Minibinder edits against phospholipase ABHD3

The target is phospholipase ABHD3; the stretch used here may be only one domain of it.

Target sequence: MFRECIKTADGGQILLDWFDNDHSKSYMDASTRPTILLLPGLTGTSKESYILHMIHLSEELGYRCVVFNNRGMAGENLLTPRTYCCANTEDLETVINHIHSLYPSAPFLAAGVSMGGMLLLNYLGKMGQKTPLKAAATFSVGWNIFACSESLEKPLNWLLFNYYLTTCLQSSVNKHRHMFVKQIDMDHVMKAKSIREFDKRFTSVMFGYRTIDDCYTDASPNHRLKSVGIPVLCLNSVDDVFSPSHAIPIETAKQNPNVALVLTSHGGHIGFLEGIWPRQSTYMDRVFKQFVQAMVEHGHELSTM

Starting binder sequence: SLEEFLLELFFEALREQEDDGDGGPEVVEEVDDDDNSLVITFTFPDDDDDDPDYMIVIFNKKKFKKFFFLLSLLFFDN

Computed backbone of the complex, before any changes:
């Protein structure tokens, strides 16, 4: 593993974790070795078990991996008073262009899990065909953030998931509290008891939204799926309380030729599959491996069909 | 036709991959002529019987060759 620091146009920094696979026998030329960009979920890093599984599978295939760490998530100081949200794709665009400039002849794919998938879909929808990515996969995407929030605000889901994740978000920004106190009431942020309250008090203010509703409208990937211009496979489970099944954009997936949507009856949210639903964890790994391999080895045939 | 031949190869590969259990999933195919979509439902045998596991694959029929080729590779045993 090698960690790279990238400076952003606003003077911030993003950390990338590289797994170059220099011992690859299938792709010994580093300039043409396929590159897989991995986007973790909320507060996730290269240390998440599902990310480690994807790294291992990519190494077995002979590929290079790069893990995207959202600002401040890899243990670094924030250089500017700016964090991340899945509606703002500027950091991801910077990273994708950077990786492509380093290896312009290598097939380039991305996979995003949960919030990482939401960020990836928002990026793909904004870019259409203009992305250097050849294909992408997403897992456990929250398609309509209003519906996601409503589901997580039900009493049991709030107790089990929403409040805990809210404390994680609060902890991640409180580490850099001194950066935000001039523009954000951080005491009010620390009193949030749901992700929606946190986003209203912190995220929407940080990124200049007039209301939380404007923020959530801009961040919801369901509206952007119609504009995706490269092959994307989206895997969701129907029982995922983070992504209610009624909000999954089935009709849009039917109409965009670039989209394949795979729905399973069970599996929950990826972040809770680590030891509860091993069937979907195994299934996600298989889908990831087979999809990226198919697109690397046969993706050019799809464009000539 | 070639599409029909490739579709049969895909279903045979999928059945073979899942056949270690109860002889593979039940497969139902729905075609929507209005939006050129294909919906394929795989229902897997379940010991509890009343709420079987399923998988639904949804894609646009205009790209049938493109996504059929992809789907066959997704479930095909290496």
């Amino acid at each position: 593993m090698f960690r790279e620091c990238i400076k952003t146009a606003d003077g911030g920094q993003i950390l990338l974790d590289w797994f170059d696979n220099d011992h690859s026998k299938s792709y010994m030329d580093a300039s043409t070795r396929p590159t897989i960009l991995l986007l973790p979920g909320l507060t996730g890093t290269s240390k998440e078990s599902y990310i480690l599984h994807m790294i291992h599978l990519s190494e077995e295939l002979g590929y290079r991996c790069v893990v995207f760490n959202n600002r401040g998530m890899a243990g670094e100081n924030l250089l500017t008073p700016r964090t991340y949200c899945c509606a703002n794709t500027e950091d991801l665009e910077t990273v994708i262009n950077h990786i492509h400039s380093l290896y312009p002849s290598a097939p380039f794919l991305a996979a995003g899990v949960s919030m990482g998938g939401m960020l990836l879909l928002n990026y793909l929808g904004k870019m259409g065909q203009k992305t250097p990515l050849k294909a992408a996969a997403t897992f456990s995407v929250g398609w309509n953030i209003f519906a996601c929030s409503e589901s997580l605000e039900k009493p049991l889901n709030w107790l089990l998931f929403n409040y805990y994740l809210t404390t994680c978000l609060q902890s991640s920004v409180n580490k850099h509290r001194h950066m935000f106190v001039k523009q954000i009431d951080m005491d009010h942020v620390m009193k949030a008891k749901s992700i929606r309250e946190f986003d209203k008090r912190f995220t929407s203010v940080m990124f200049g939204y007039r209301t939380i509703d404007d923020c959530y409208t801009d961040a919801s990937p369901n509206h952007r799926l119609k504009s995706v211009g490269i092959p994307v496979l989206c895997l969701n489970s129907v029982d995922d309380v983070f992504s209610p099944s009624h909000a999954i954009p089935i009709e849009t997936a039917k109409q965009n030729p670039n989209v394949a949507l795979v729905l399973t009856s069970h599996g929950g949210h990826i972040g809770f599959l680590e030891g509860i639903w091993p069937r979907q964890s195994t299934y996600m790994d298989r889908v990831f491996k087979q999809f990226v391999q198919a697109m690397v080895e046969h993706g050019h045939e799809l464009s000539t069909m | 036709s070639l599409e029909e031949f490739l579709l049969e190869l895909f279903f045979e590969a999928l059945r073979e991959q899942e056949d270690d259990g109860d002889g593979g999933p039940e497969v139902v195919e729905e075609v929507d002529d209005d939006d050129n979509s294909l919906v394929i439902t795989f229902t897997f045998p379940d010991d509890d019987d009343d709420d079987p596991d399923y998988m639904i694959v949804i894609f646009n029929k205009k790209k049938f060759k493109k996504f059929f080729f992809l789907l066959s590779l997704l479930f095909f045993d290496n």

Every structure and every outcome below comes from a computational model that scores predicted interfaces; nothing has been measured in a laboratory.

1. What happens when the starting sequence takes P52I + Y54I + F67W? P52, in a binder loop, only grazes the target's S265. Y54, on the binder strand that pairs with the target, packs against V238 and S265 and also bonds to S265 through its backbone. F67, on the binder's second long helix, rests on P257, N258, V259 and A260. Prediction: the design ranks level with its parent, so the starting sequence stays. I54 keeps the backbone bonds but loses the side-chain packing, and I52 still only grazes the target. W67 reaches further, to P231, L233 and F291, and its side chain H-bonds to the backbone of P257. The wider ring's gain may be offset by the loss at position 54.

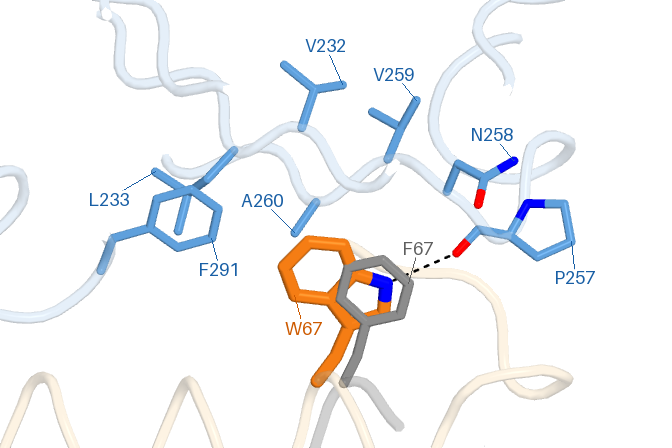
Close-up of F67W, with the old side chain in gray, the new one in orange and target residues including P257, V259, A260 and F291 in blue. Each close-up shows one of several predicted models, with close polar atoms joined by dashes; the text follows the consensus of the predictions, so the two can differ.

2. Would the starting sequence do better with D35G + D51E + L73R? D35, in a loop, packs on the target's K254 but sits near E251, which carries the same charge. D51, in another loop, brushes H266. L73, on the helix, packs on A294. Prediction: there is no clear gain or loss, and the parent sequence is kept. G35 and E51 make no steady contact, while R73 now lies against Q290. The binder's D32 moves in to form a salt bridge with K254, though it also comes close to E251. One acid probably stands in for another here, which would fit the level result.

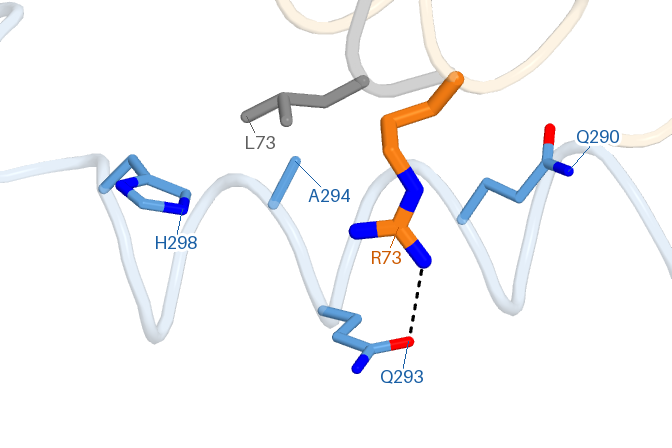
Close-up of L73R beside the target's Q290, Q293, A294 and H298.

3. How does the starting sequence respond to D53E + Y54A + F76R? D53, on the pairing strand, H-bonds to the target's H266 and forms a salt bridge with R279. Its neighbor Y54 packs on V238 and S265, and F76, near the end of the helix, lightly meets Q290. Prediction: the design ranks worse and is dropped. The model finds no trustworthy placement for it, so no new contacts can be read. Cutting Y54 down to alanine removes most of a large side chain, a plausible part of the loss, but the three edits are not separated.

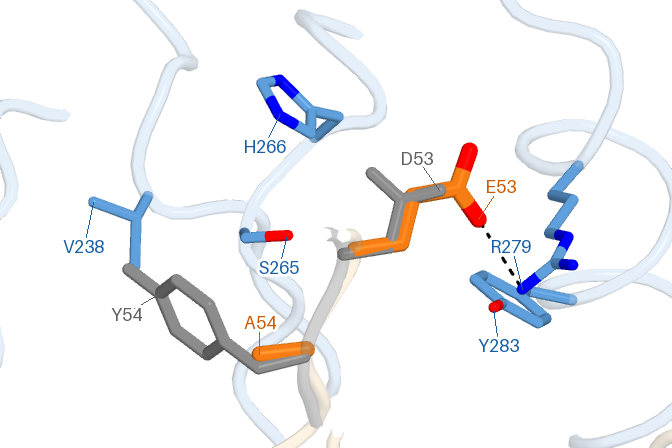
Close-up of Y54A and D53E near the target's V238, S265, H266, R279 and Y283.

4. Can the starting sequence accept Y54R + N60D + F69Y? Y54 is the strand residue packed on the target's V238 and S265. N60, at the far end of that strand, packs on K254 and P257, and its side chain H-bonds to the backbone of K254. F69, on the helix, packs on H298 and L302. Prediction: the design scores far below its parent, which remains in place. Again the modelled pose is too uncertain to show contacts. A polar hydroxyl at position 69, facing L302, may be unwelcome, though any of the three edits could be responsible.

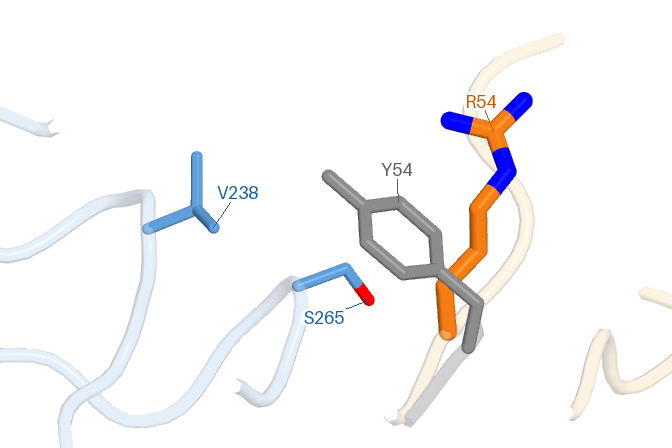
Close-up of Y54R near the target's V238 and S265.

5. What if the starting sequence carries D51I + N60D + L73R? D51 skims the target's H266 from its loop, N60 holds the backbone of K254 and packs on P257, and L73 packs on A294. Prediction: this combination is expected to hurt, and it is not carried forward. No reliable pose emerges. L73R came out level in design 2, so suspicion falls more on D51I and N60D; the trial cannot say which matters more.

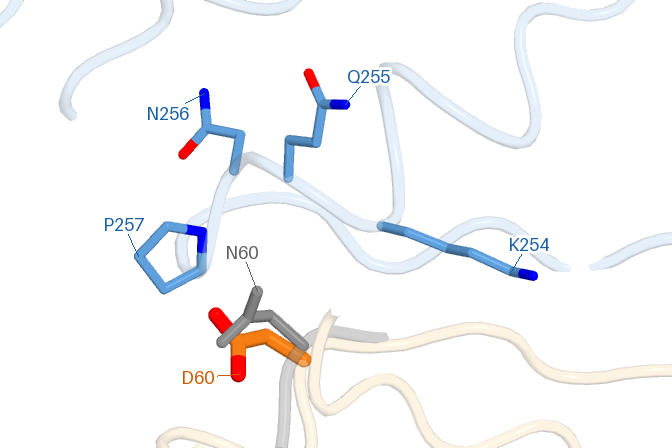
Close-up of N60D near the target's K254, Q255, N256 and P257.

6. Does D51E + I56T + K65Y + K66Y improve the starting sequence? D51 touches the target's H266 only lightly. I56, on the strand, pairs with L263 backbone to backbone. On the helix, K65 skims M305 and K66 packs on L302. Prediction: the design ranks better and becomes the new parent, with all four edits. E51 forms a salt bridge with R286, T56 keeps the backbone pairing, Y65 packs on M305, and Y66 covers P231, M295 and L302. Elsewhere, P52 gains packing on T264 and Y283, and the backbone of D53 now bonds to S265. The tyrosine rings probably suit this nonpolar patch better than lysines do, but no trial isolates their share.

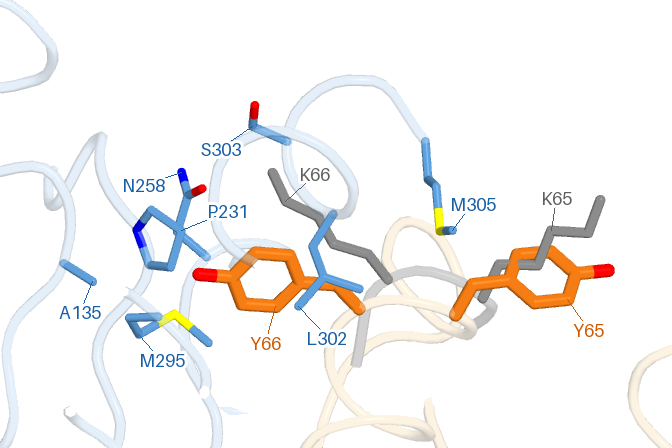
Close-up of K66Y and K65Y with target residues including P231, M295, L302 and M305.

7. Can the new parent sequence tolerate V57S + L70N + L74I? V57, on the strand, packs on the target's V262. On the helix, L70 packs on F291 and M295, and L74 packs on V287. Prediction: a large loss, so the parent sequence stands. The model offers no dependable pose. Two of the edits put polar side chains where nonpolar ones met nonpolar target residues, a likely source of trouble, though the edits were made together.

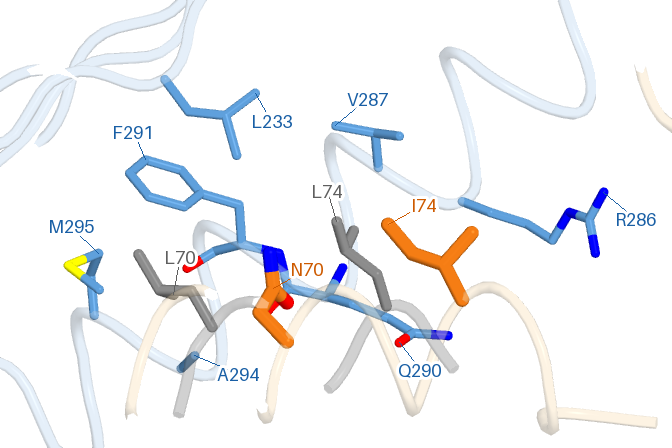
Close-up of L70N and L74I with target residues including V287, F291, A294 and M295.

8. How would D53T + F67K + F69H fare? D53 bonds to S265 through its backbone and to H266 through its side chain. F67 packs on the target's N258, V259 and A260, and F69 on H298 and L302. Prediction: the design ranks below its parent and is set aside. T53 keeps only the backbone bond. K67 H-bonds to the backbone of P257 but no longer packs, and H69 just grazes A294 and H298. Nearby, L70 loses F291 and M295, and N78 loses Q293. A charged lysine probably suits V259 and A260 less well than an aromatic ring.

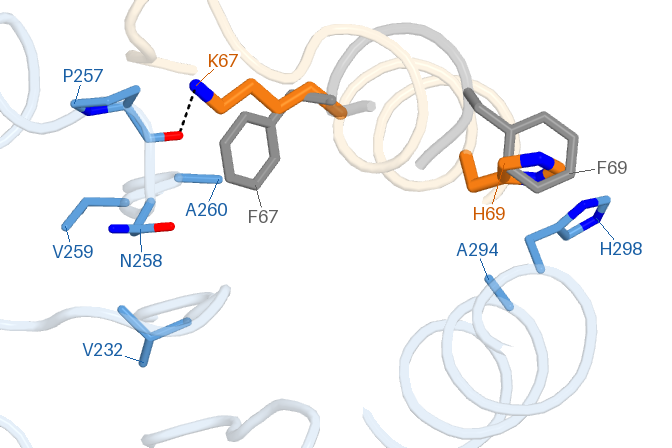
Close-up of F67K and F69H with target residues including P257, V259, A260 and H298.

9. What do Y54I + F67W + D77T do to the current parent? Y54 bonds to S265 through its backbone and packs on it, F67 packs on N258, V259 and A260, and D77, in the loop after the helix, lightly touches Q290. Prediction: the design scores above its parent, and all three edits are kept. I54 preserves every contact of Y54. W67 adds P231, V232 and L233, plus a side-chain H-bond to the backbone of P257, and T77 H-bonds to Q290. The D53 backbone bond to S265 and N78's packing on Q293 are lost. Tryptophan's larger surface may help, but Y54I + F67W came out level in design 1, so D77T or the changed parent could matter too.

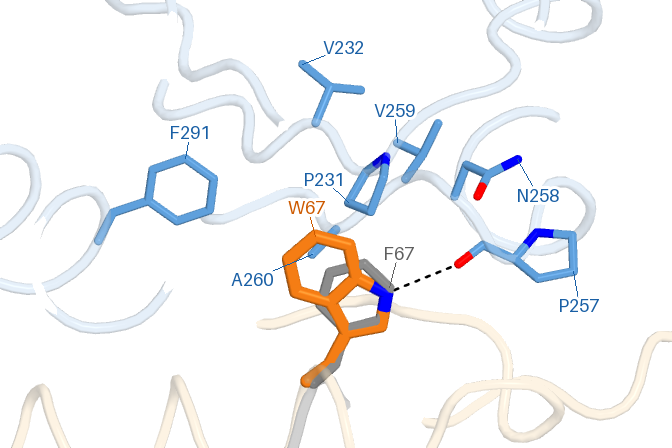
Close-up of F67W with target residues including P231, V232, P257, V259 and F291.

10. Is there anything to gain from E8R + Y66M + L73R? E8, on the first helix, has no steady contact with the target. Y66 packs on P231, M295 and L302, and L73 on A294. Prediction: the design is expected to help, and it becomes the parent sequence with its three edits. M66 holds the same three residues as Y66, and R8 still touches nothing. R73 H-bonds to Q290 and Q293 while still packing on A294. W67 gains F291 and F69 gains A294, whereas E51 loses its salt bridge with R286 and P52 its packing on T264 and Y283. Arginine's polar end plausibly suits the two glutamines, although L73R gave no clear gain in design 2.

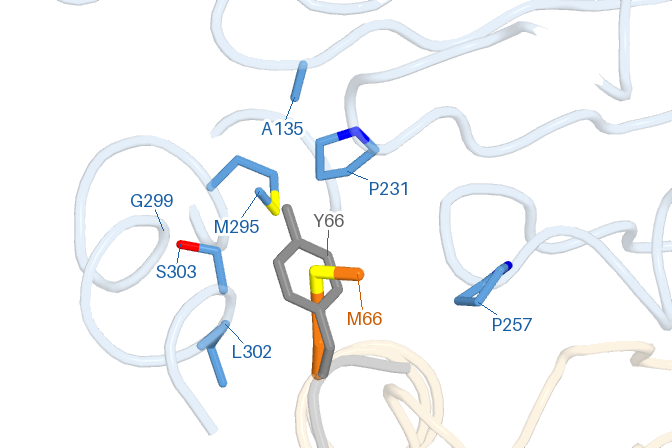
Close-up of Y66M with target residues including P231, M295, G299 and L302.

11. Does E51D + P52V + F59M suit this parent? E51 and P52 are loop residues that only skim the target, E51 at H266 and P52 at S265 and H266. F59, on the strand, packs on A260. Prediction: the design ranks worse, and its parent is retained. D51 and V52 touch the same residues as before, while M59 merely brushes V259. I58 gains L263 and N60 gains N256. Losing the aromatic ring at position 59 may cost something, but these small shifts explain the result only in part.

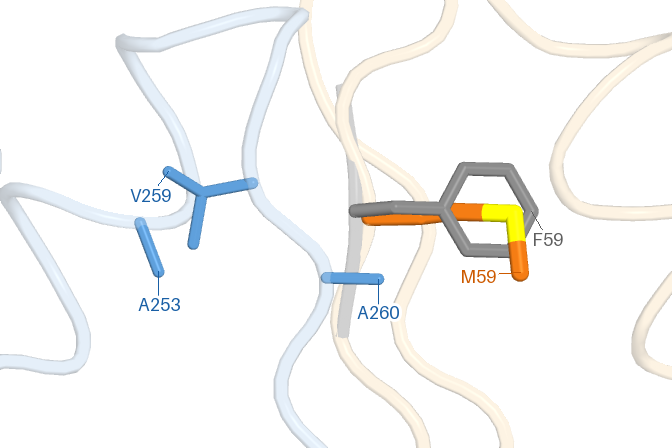
Close-up of F59M near the target's A253, V259 and A260.

12. What follows from I54Y + V57T + W67L? I54 bonds to S265 through its backbone, and V57 packs on V262. W67 spans P231, L233, N258, V259, A260 and F291, and H-bonds to the backbone of P257. Prediction: the design falls far below its parent and goes no further. Its pose cannot be trusted, so the contacts are unknown. Leucine is smaller than tryptophan and its side chain cannot H-bond, which is a reasonable suspect, though V57T and I54Y arrived with it.

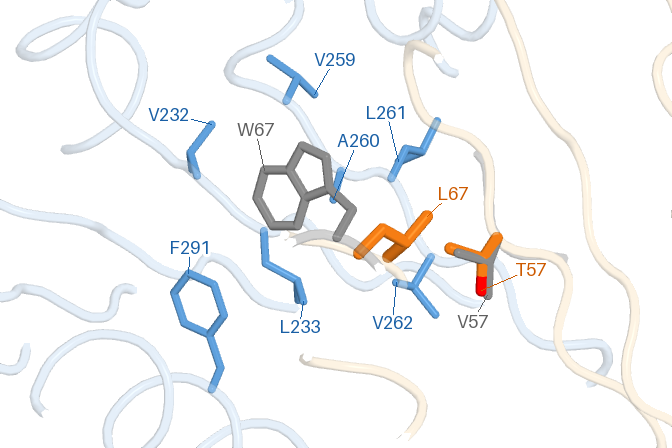
Close-up of W67L and V57T with target residues including L233, V259, A260, V262 and F291.

13. Would S37M + T56Y + K63S add to the interface? S37, on a neighboring binder strand, packs on the target's K254. T56 pairs with L263 through its backbone. K63, in the loop before the helix, packs on P257 and H-bonds to N258. Prediction: a loss, so none of these edits is kept. Yet M37 adds I250, Y56 adds packing on L263, S63 H-bonds to the backbone of P257, and D34 forms a salt bridge with K254. Against that, V57 loses V262 and the bond to N258 is gone. The contacts do not clearly explain why the design ranks worse.

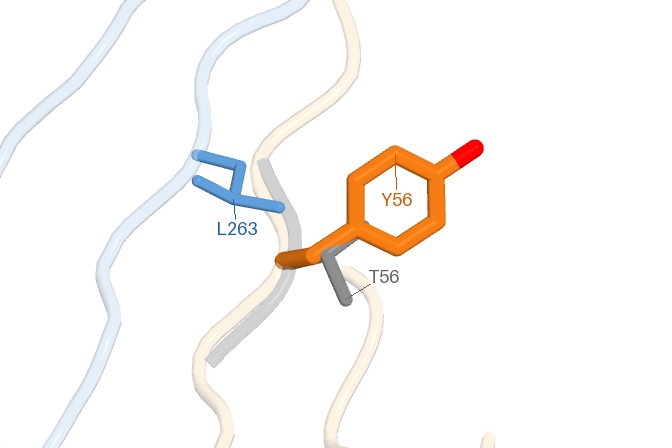
Close-up of T56Y beside the target's L263.

14. How does the parent take M55V + K62E + L74I + T77S? M55 packs on V262 and Y283, and K62 on P257. L74 packs on V287 and Q290, and T77 on Q290; both also bond to R286 through their backbones. Prediction: the design ranks about even, and the parent sequence is unchanged. V55 makes only light contacts, E62 stays on P257, I74 packs on Y283 and V287, and S77 packs on R286 and Q290. E51 regains its salt bridge with R286, while D53 loses its bond to H266. Gains and losses may simply balance.

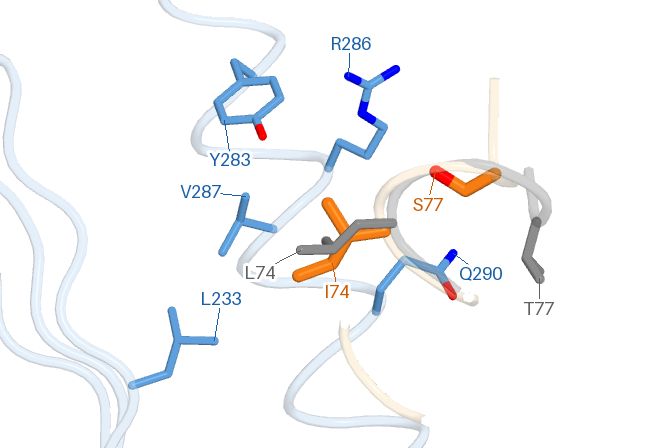
Close-up of L74I and T77S near the target's L233, Y283, R286, V287 and Q290.

15. And what of K63Y + L70N + L74F + F76T? K63 packs on P257 and H-bonds to N258. L70 packs on F291 and A294, L74 on V287 and Q290, and F76 barely meets R286. Prediction: the design ranks far worse, and the parent sequence is kept. No firm pose is available. L70N puts a polar side chain against F291 and A294, a likely problem that also fits design 7, but four edits together leave the cause open.

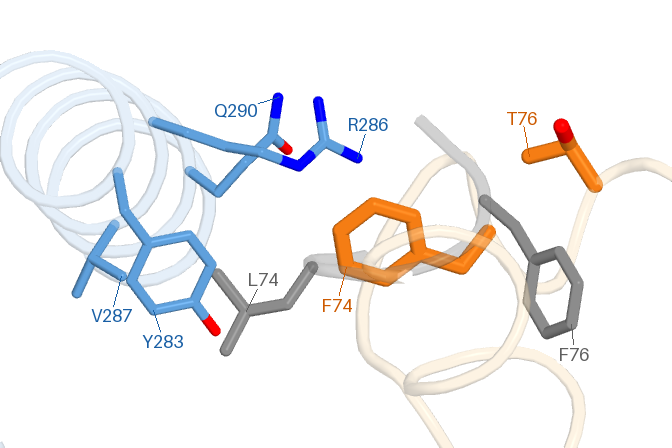
Close-up of L74F and F76T, laid onto the earlier design's pose, near the target's Y283, R286, V287 and Q290.

The best design overall is therefore the parent sequence set in design 10, which is predicted to rank far above the start.

Final binder sequence: SLEEFLLRLFFEALREQEDDGDGGPEVVEEVDDDDNSLVITFTFPDDDDDEPDIMTVIFNKKKFYMWFFLLSRLFFTN

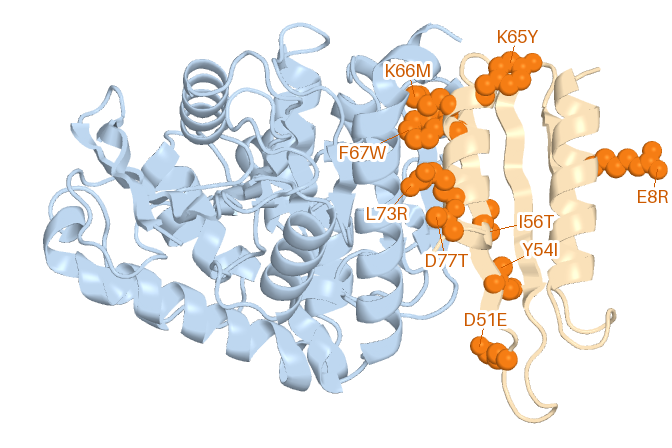
The whole final complex, with the target in pale blue, the binder in pale orange and the side chains that differ from the start as orange spheres.

What this target wants from a binder

The predictions favor a strand and a helix working together. Along the strand, the binder's I54, T56 and I58 pair through their backbones with the target's S265, L263 and L261. Position 54 does well as isoleucine, while alanine and arginine appear only in losing designs. Valine at 57 looks worth keeping, since serine and threonine each came with a large loss. Keep D53 for H266 and N60 for the backbone of K254; the replacements tried there all ranked worse, always alongside other edits.

On the helix, position 67 favors a broad aromatic side chain, ideally tryptophan, over P231, L233, V259 and A260; lysine and leucine both sat in losing designs. Position 66 suits a large nonpolar or aromatic side chain, such as methionine or tyrosine, against M295 and L302. Phenylalanine at 69 and leucine at 70 also look best left alone, particularly against polar replacements. At 73, arginine can reach Q290 and Q293, but its benefit depends on the rest of the sequence.

Above all, the predictions warn against polar or shortened side chains where the target is nonpolar. Because the edits came in groups, each of these lessons is a lead to test singly, not a settled rule.